A binder for this AMIN domain-containing protein from Nocardioides faces a mixed chemical problem. The site combines an exposed strand, rich in charged side chains and open to backbone hydrogen bonding, with a nonpolar patch bordered by arginines. Covering it means shielding hydrocarbon from water without stranding a charge. The structures and binding effects described here, however plausible, are computed predictions and not measurements.

Target sequence: MTMLQAATEDRIAIHTVKNPAAGQLVEIGAGNRLDVKFTHGLTSSWEVVTRPVNLVPLAVGRASFSFLAFRTDVPVQELVLRRSSGETRTLRVVTQP

Starting nanobody: DVQLVESGGGSVQAGGSLRLSCAASGRTFGIIVLAWFRQAPGKEREFVVAITLSSGTLSYADSVKGRFTISVDNAKDTVYLQMNSLKPEDTAVYYCAAFKYLGSPDDQVLYWGLGTQVTVSS

The predicted pose of the binder on its target:
Amino acid sequence: MTMLQAATEDRIAIHTVKNPAAGQLVEIGAGNRLDVKFTHGLTSSWEVVTRPVNLVPLAVGRASFSFLAFRTDVPVQELVLRRSSGETRTLRVVTQP
Amino acid sequence: DVQLVESGGGSVQAGGSLRLSCAASGRTFGIIVLAWFRQAPGKEREFVVAITLSSGTLSYADSVKGRFTISVDNAKDTVYLQMNSLKPEDTAVYYCAAFKYLGSPDDQVLYWGLGTQVTVSS
């Protein structure tokens, strides 16, 4: 019974990273959602500069970003975000099976 | 809640083309992403391509970029995978997948189809 339900659908866990440090390593299971949020600056906005193909975008806000993370052959992928001031943040994303 | 049924698989020689279809039925409102995956014998299921419906953003695995094209016919609730310049390493069971919200902001699901076999011979 449980196996039949698992064969047709997967529930998705959400991994949230707030105000990531430069070069922060992020580990996430394949098929789960990665949320990246920035909570500082009343008028600051962020944009995605480099998006790994295995991070499929769901939603894009002024300072928040959601992706589905899927397995890839490349062990570490770089997600690069840039603040309206020009400041960048690089996240090193590892998608695990 | 959502059923996905793939079709269009088969056998083809290297360099050939195939077009896969995935018919979605059931409660299809709220689907955000449609995607194709594949699984070769003895390997884990791997991402092939996805489309984010709200923005039209496409995400292609490097191994298929330029050869495979995803498209959607909203009137028929059908997603397609056009596969050109097929190689033996493309041999796999291909799965359709749909990402959907289940009502609450934290309640999300990834639905999987049953799969269709693609065999590319050299």

Numbering is sequential along each chain, not by antibody convention. At the outset, the binder's CDR3 and adjoining Trp112 run alongside target residues Thr8 to Ile12, its CDR2 meets target Arg51 and Pro57, and its framework phenylalanines cover target Val56 and Phe70. Each candidate is made from the incumbent, the best design so far, and compared with it.

## Candidate 1: F29S and G30S

The F29S/G30S variant of the binder is predicted to gain affinity, and becomes the incumbent. Neither CDR1 position touches the target steadily, before or after. Binder Glu44 newly meets target Pro97, but that remote change hardly explains the gain.

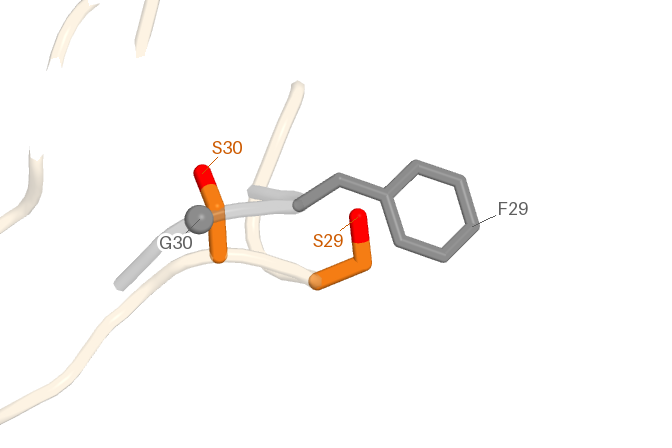
F29S and G30S, with old side chains gray and new ones orange; target residues, blue in other close-ups, are too distant to appear. In every panel, a dashed line is a polar contact in that particular model; the text counts only contacts that most of the models share.

## Candidate 2: L58Y and Q108K

L58Y with Q108K is evaluated for its effect on binding, and the prediction is strongly unfavorable. No reliable binding geometry emerges. In the incumbent, binder Leu58 hydrogen-bonds through its backbone to target Arg51, while Gln108 lies against target Ile12 and Ile14 and hydrogen-bonds to Arg33. Lysine might repel that arginine, though either swap could be responsible.

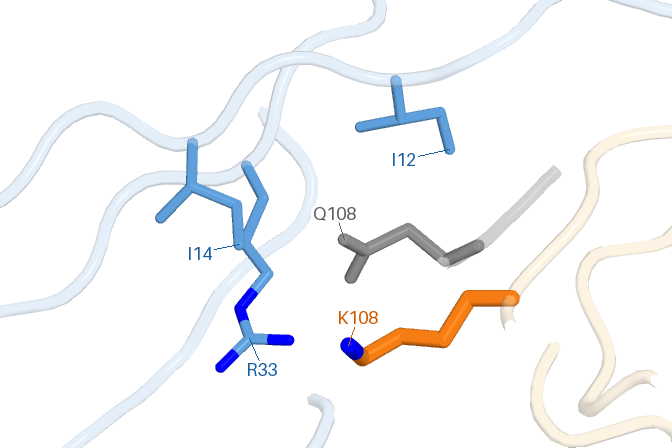
Q108K laid onto the incumbent's pose, beside target Ile12, Ile14 and Arg33.

## Candidate 3: T52D and F99Y

The predicted affinity conferred by T52D and F99Y trails the incumbent's by far, and the complex cannot be modelled with confidence. Binder Thr52 normally hydrogen-bonds to the backbone of target Pro57, and Phe99 nestles among target Ile12, Leu58 and Leu68. Aspartate lacks threonine's hydroxyl donor, and tyrosine brings a hydroxyl into oily surroundings; either could be costly.

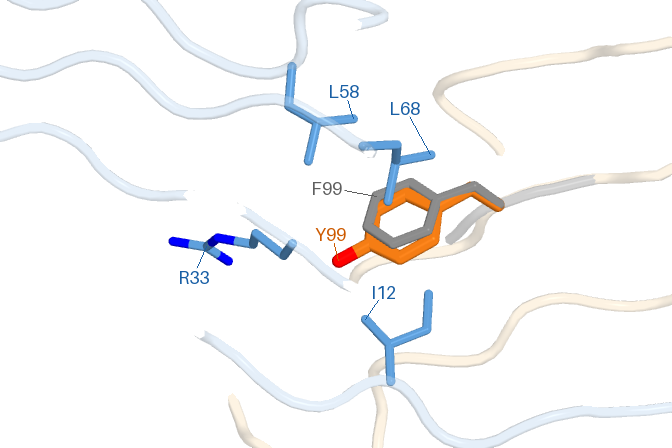
F99Y laid onto the incumbent's pose, among target Ile12, Arg33, Leu58 and Leu68.

## Candidate 4: L58I and L110N

After L58I and L110N, the computed affinity is lower. Binder Ile58 only grazes target Arg51, forfeiting the backbone hydrogen bond. Asn110 keeps its backbone bond to target Asp10 but gives up leucine's nonpolar contacts with Ile12 and Phe70. A new salt bridge from binder Asp106 to target Arg33 apparently fails to compensate.

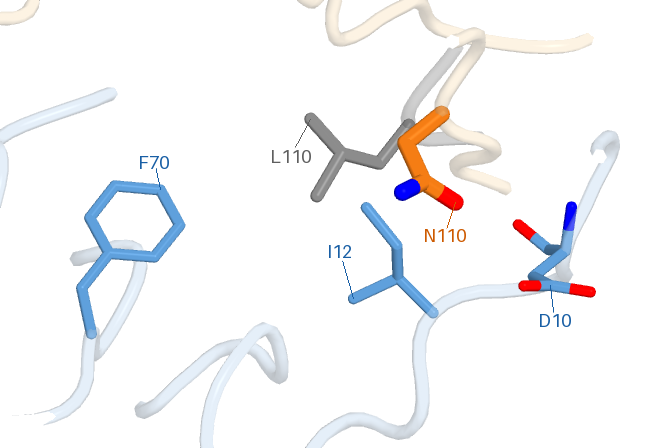
L110N near target Asp10, Ile12 and Phe70.

## Candidate 5: V109T and L110I

With V109T and L110I, the predicted affinity falls. Binder Thr109 retains valine's contacts with target Glu9 and Arg11 and adds a hydrogen bond to the Asp10 backbone. Ile110 still touches target Ile12 but no longer Phe70. An added hydrogen bond need not pay, since a polar group must shed water to make it.

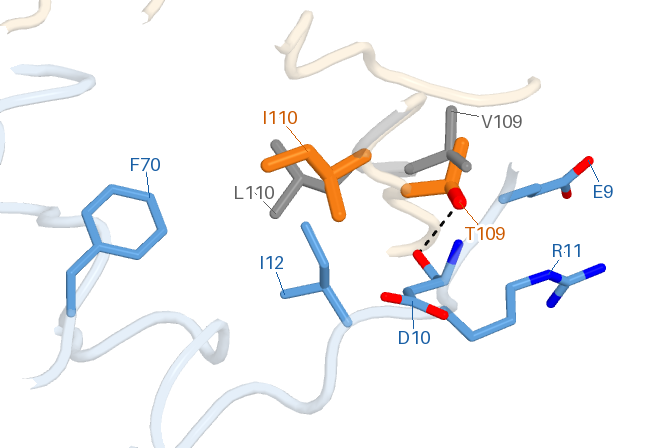
V109T and L110I beside target Glu9 to Ile12 and Phe70.

## Candidate 6: L102V and Y111D

The L102V/Y111D variant is expected to lose affinity. Binder position 102 surrenders only a glancing contact with target Arg11. At 111, aspartate replaces an aromatic ring resting on target Glu9 and brings like charges together. Repulsion is a plausible cause, even though binder Lys100 gains a salt bridge to that glutamate.

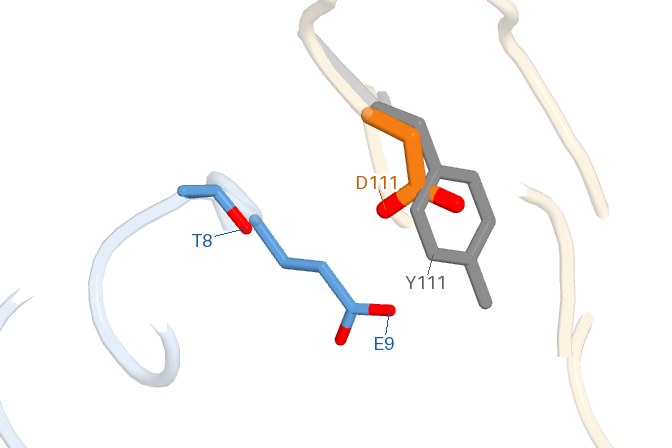
Y111D beside target Thr8 and Glu9.

## Candidate 7: S59D and Q108V

For S59D with Q108V, the computed verdict on binding is strongly unfavorable, with no dependable placement of the binder. Binder Ser59 ordinarily hydrogen-bonds to target Arg51, and aspartate's complementary charge does not rescue this candidate. Valine at 108 cannot reproduce glutamine's side-chain bond to target Arg33, and branches close to a backbone paired with Ile12. The two effects cannot be separated.

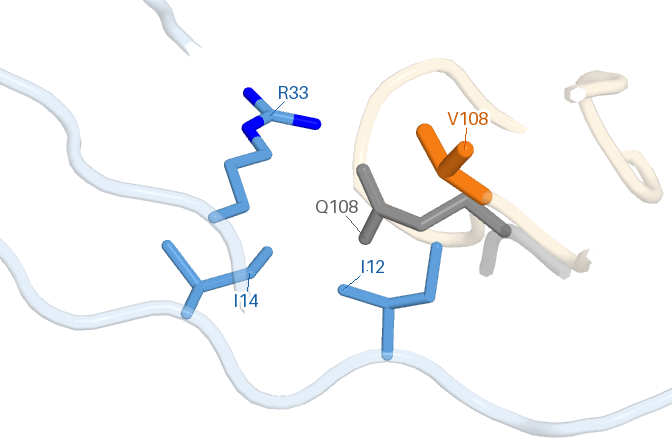
Q108V near target Ile12, Ile14 and Arg33.

## Candidate 8: T57Y

The modelled affinity conferred by T57Y falls far short of the incumbent's. Tyrosine keeps threonine's contact with target Pro57 and also reaches Arg51, but neighboring binder Leu58 loses its backbone hydrogen bond to that arginine. The bulky ring probably disturbs this CDR2 anchor.

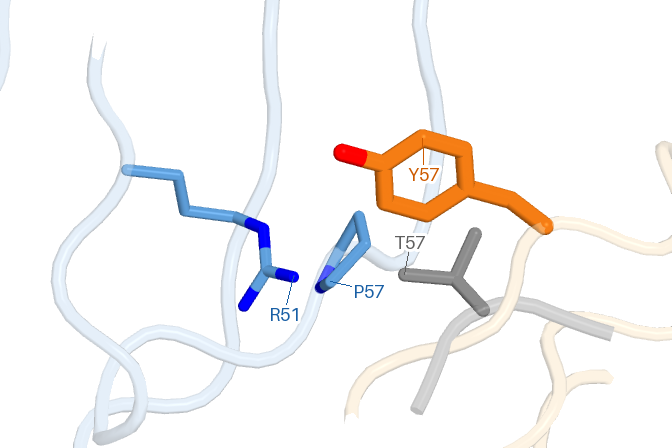
T57Y beside target Arg51 and Pro57.

## Candidate 9: I32L and Y111V

After I32L and Y111V, the predicted affinity is lower. Binder position 32 loses its faint contact with target Leu58. Val111 still meets target Glu9, though with less surface than a ring offers, and binder Leu110 leaves target Phe70. Looser packing may account for the decline.

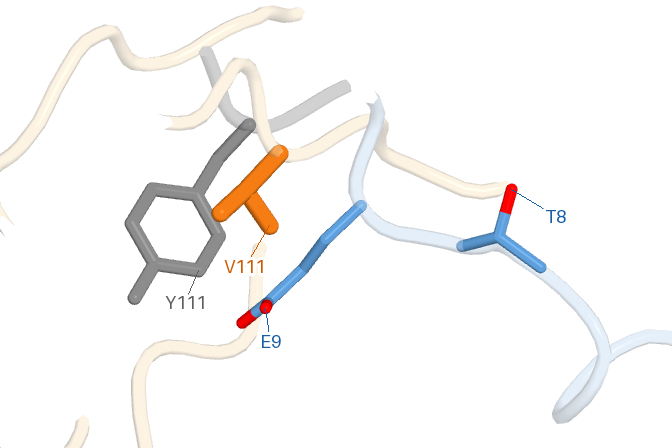
Y111V beside target Thr8 and Glu9.

## Candidate 10: L110H

With L110H, the expected affinity drops. Histidine preserves the backbone bond to target Asp10 and the contact with Ile12, but loses Phe70. Nearby, binder Gln108 releases target Arg33, which pairs with Asp106 instead, and Trp112 stops resting against target Thr8. A flat, polar ring seems to fit this spot less well than leucine.

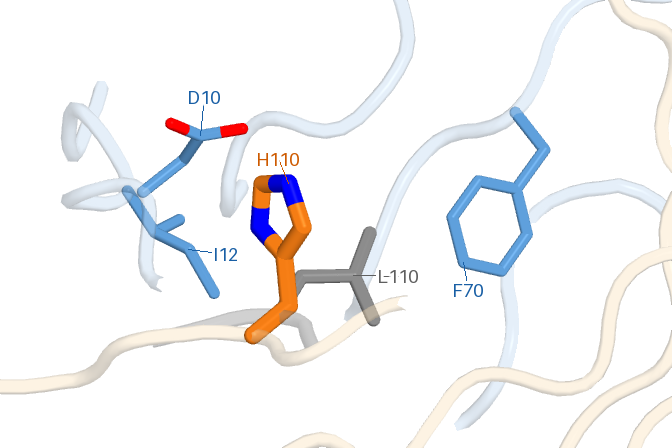
L110H among target Asp10, Ile12 and Phe70.

## Candidate 11: D106A and Y111F

The D106A/Y111F variant is predicted to keep roughly the same affinity, and the incumbent stays. Binder Asp106 only brushes target Ile14, so alanine sacrifices little, while Phe111 lies against target Glu9 as tyrosine does. Binder Tyr101 gains a hydrogen bond to target Arg33. The ring at 111 appears to matter more than its hydroxyl.

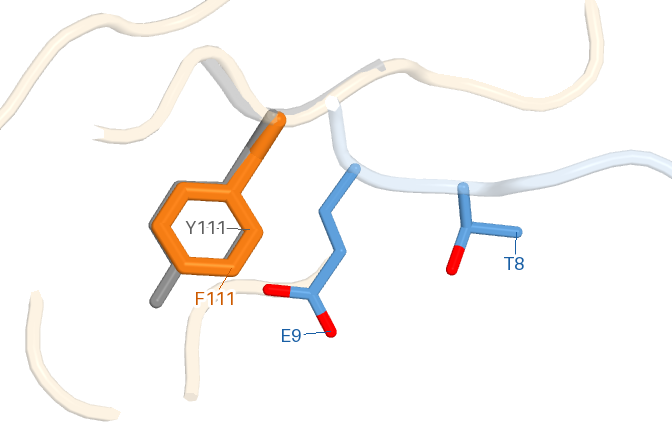
Y111F beside target Thr8 and Glu9.

## Candidate 12: V109N

V109N is assessed for binding, and the prediction is strongly unfavorable; the binder finds no convincing pose. Val109 lies against target Glu9 and Arg11, between binder residues whose backbones pair with the target. Asparagine is more polar and less inclined to an extended strand, so it may undermine both packing and pairing.

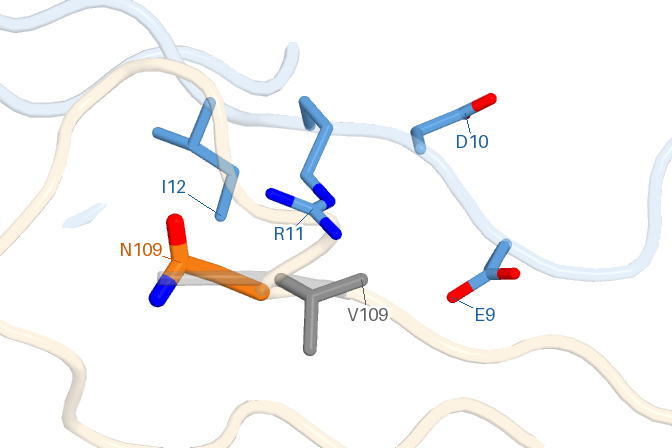
V109N laid onto the incumbent's pose, beside target Glu9 to Ile12.

## Candidate 13: Q108N

The predicted affinity conferred by Q108N exceeds that of the incumbent, which this candidate replaces. One methylene shorter, asparagine keeps the backbone bond and side-chain contact with target Ile12, along with the hydrogen bond to Arg33, but lets go of Ile14. Lost contact does not explain a gain; perhaps the smaller residue fits with less strain.

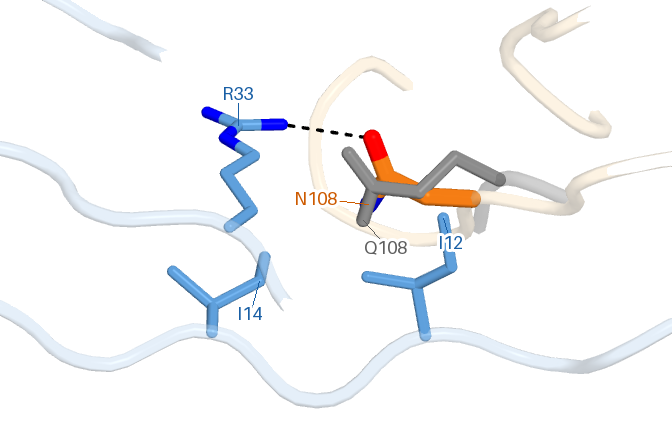
Q108N near target Ile12, Ile14 and Arg33.

## Candidate 14: Y101D and L110I

After Y101D and L110I, the computed affinity is far lower. Binder Tyr101 skims target Arg33, Leu58 and Ala59; aspartate skims only the arginine, forming no salt bridge, and binder Pro105 loses its backbone bond to it. Ile110 keeps target Asp10 and Ile12 and here gains Phe70, so that contact alone is no safeguard. Disruption around target Arg33 may contribute, although neither swap is isolated.

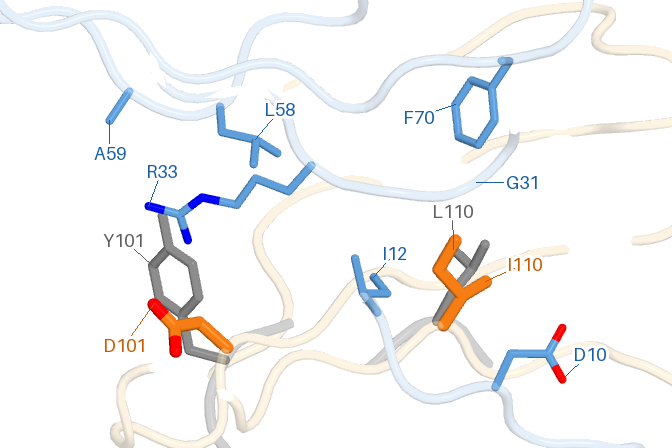
Y101D and L110I with target Asp10, Ile12, Arg33, Leu58, Ala59 and Phe70.

## Candidate 15: I32Y

With I32Y, the predicted affinity falls steeply. Tyrosine turns this CDR1 position's marginal contact with target Leu58 into a substantial one, and no other contact changes. The contacts leave the loss unexplained, though the ring may crowd the binder's own loops.

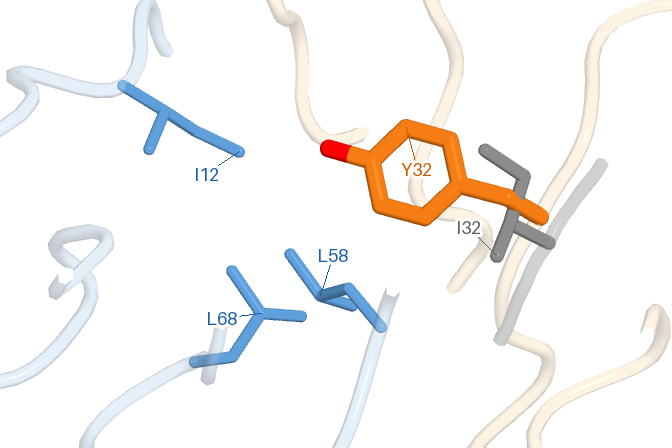
I32Y near target Ile12, Leu58 and Leu68.

## Candidate 16: T57I and N108G

The T57I/N108G variant is predicted to gain affinity, and becomes the incumbent. Binder Ile57 offers target Pro57 a wholly nonpolar side chain while sparing the neighboring bond to Arg51. Gly108 keeps only its backbone bond to target Ile12. Binder Tyr101 now hydrogen-bonds to target Arg33 and Asp106 settles against Ile14, although Leu110 leaves Ile12. Either swap may supply the benefit.

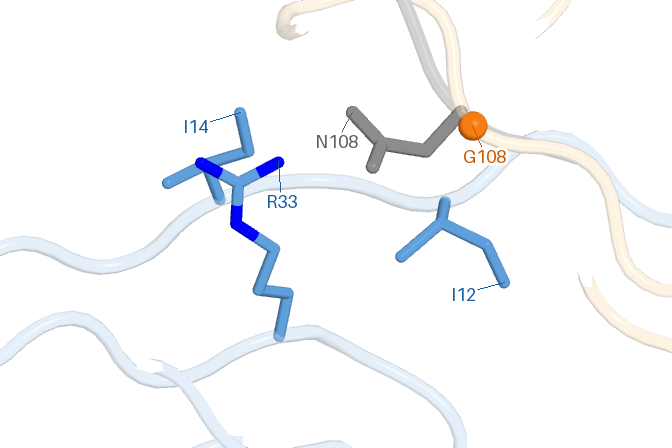
N108G near target Ile12, Ile14 and Arg33.

## What the target asks of a binder

Candidate 16 is the best design overall, carrying F29S, G30S, T57I and Q108G relative to the start. Its modelled interface is confident, and its predicted binding is far better than the starting nanobody's.

Final sequence: DVQLVESGGGSVQAGGSLRLSCAASGRTSSIIVLAWFRQAPGKEREFVVAITLSSGILSYADSVKGRFTISVDNAKDTVYLQMNSLKPEDTAVYYCAAFKYLGSPDDGVLYWGLGTQVTVSS

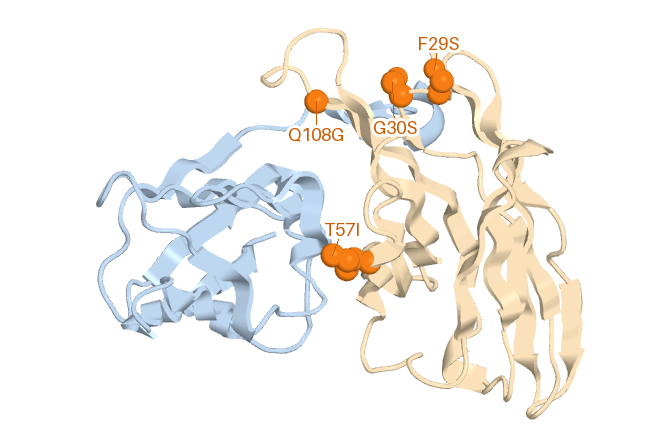
The final complex, with the target pale blue, the binder pale orange and side chains that differ from the start as orange spheres.

The predictions favor intact backbone pairing of binder residues 108, 110 and 112 with target Ile12, Asp10 and Thr8. Along this stretch they prefer a small residue at 108, valine at 109, leucine at 110 and an aromatic ring at 111. Binder Asp107 pairs with target Arg11, while Tyr101 and the Pro105 backbone engage Arg33.

The target's nonpolar patch of Ile12, Val56, Leu58, Leu68 and Phe70 is covered by binder Val33, Phe37, Phe47, Ala50 and Phe99, and framework Glu44 forms a salt bridge with target Arg71. In CDR2, the favored designs retain the hydrogen bonds of Thr52, Ser59 and the Leu58 backbone to target Pro57 and Arg51, with a compact side chain at 57.

The predictions disfavor tyrosine at binder positions 32 and 57, asparagine at 109 and histidine at 110. Paired swaps also caution, less conclusively, against an acid facing target Glu9 or a base beside Arg33. Throughout, an added contact is a poor guide to predicted affinity unless the surrounding fit survives.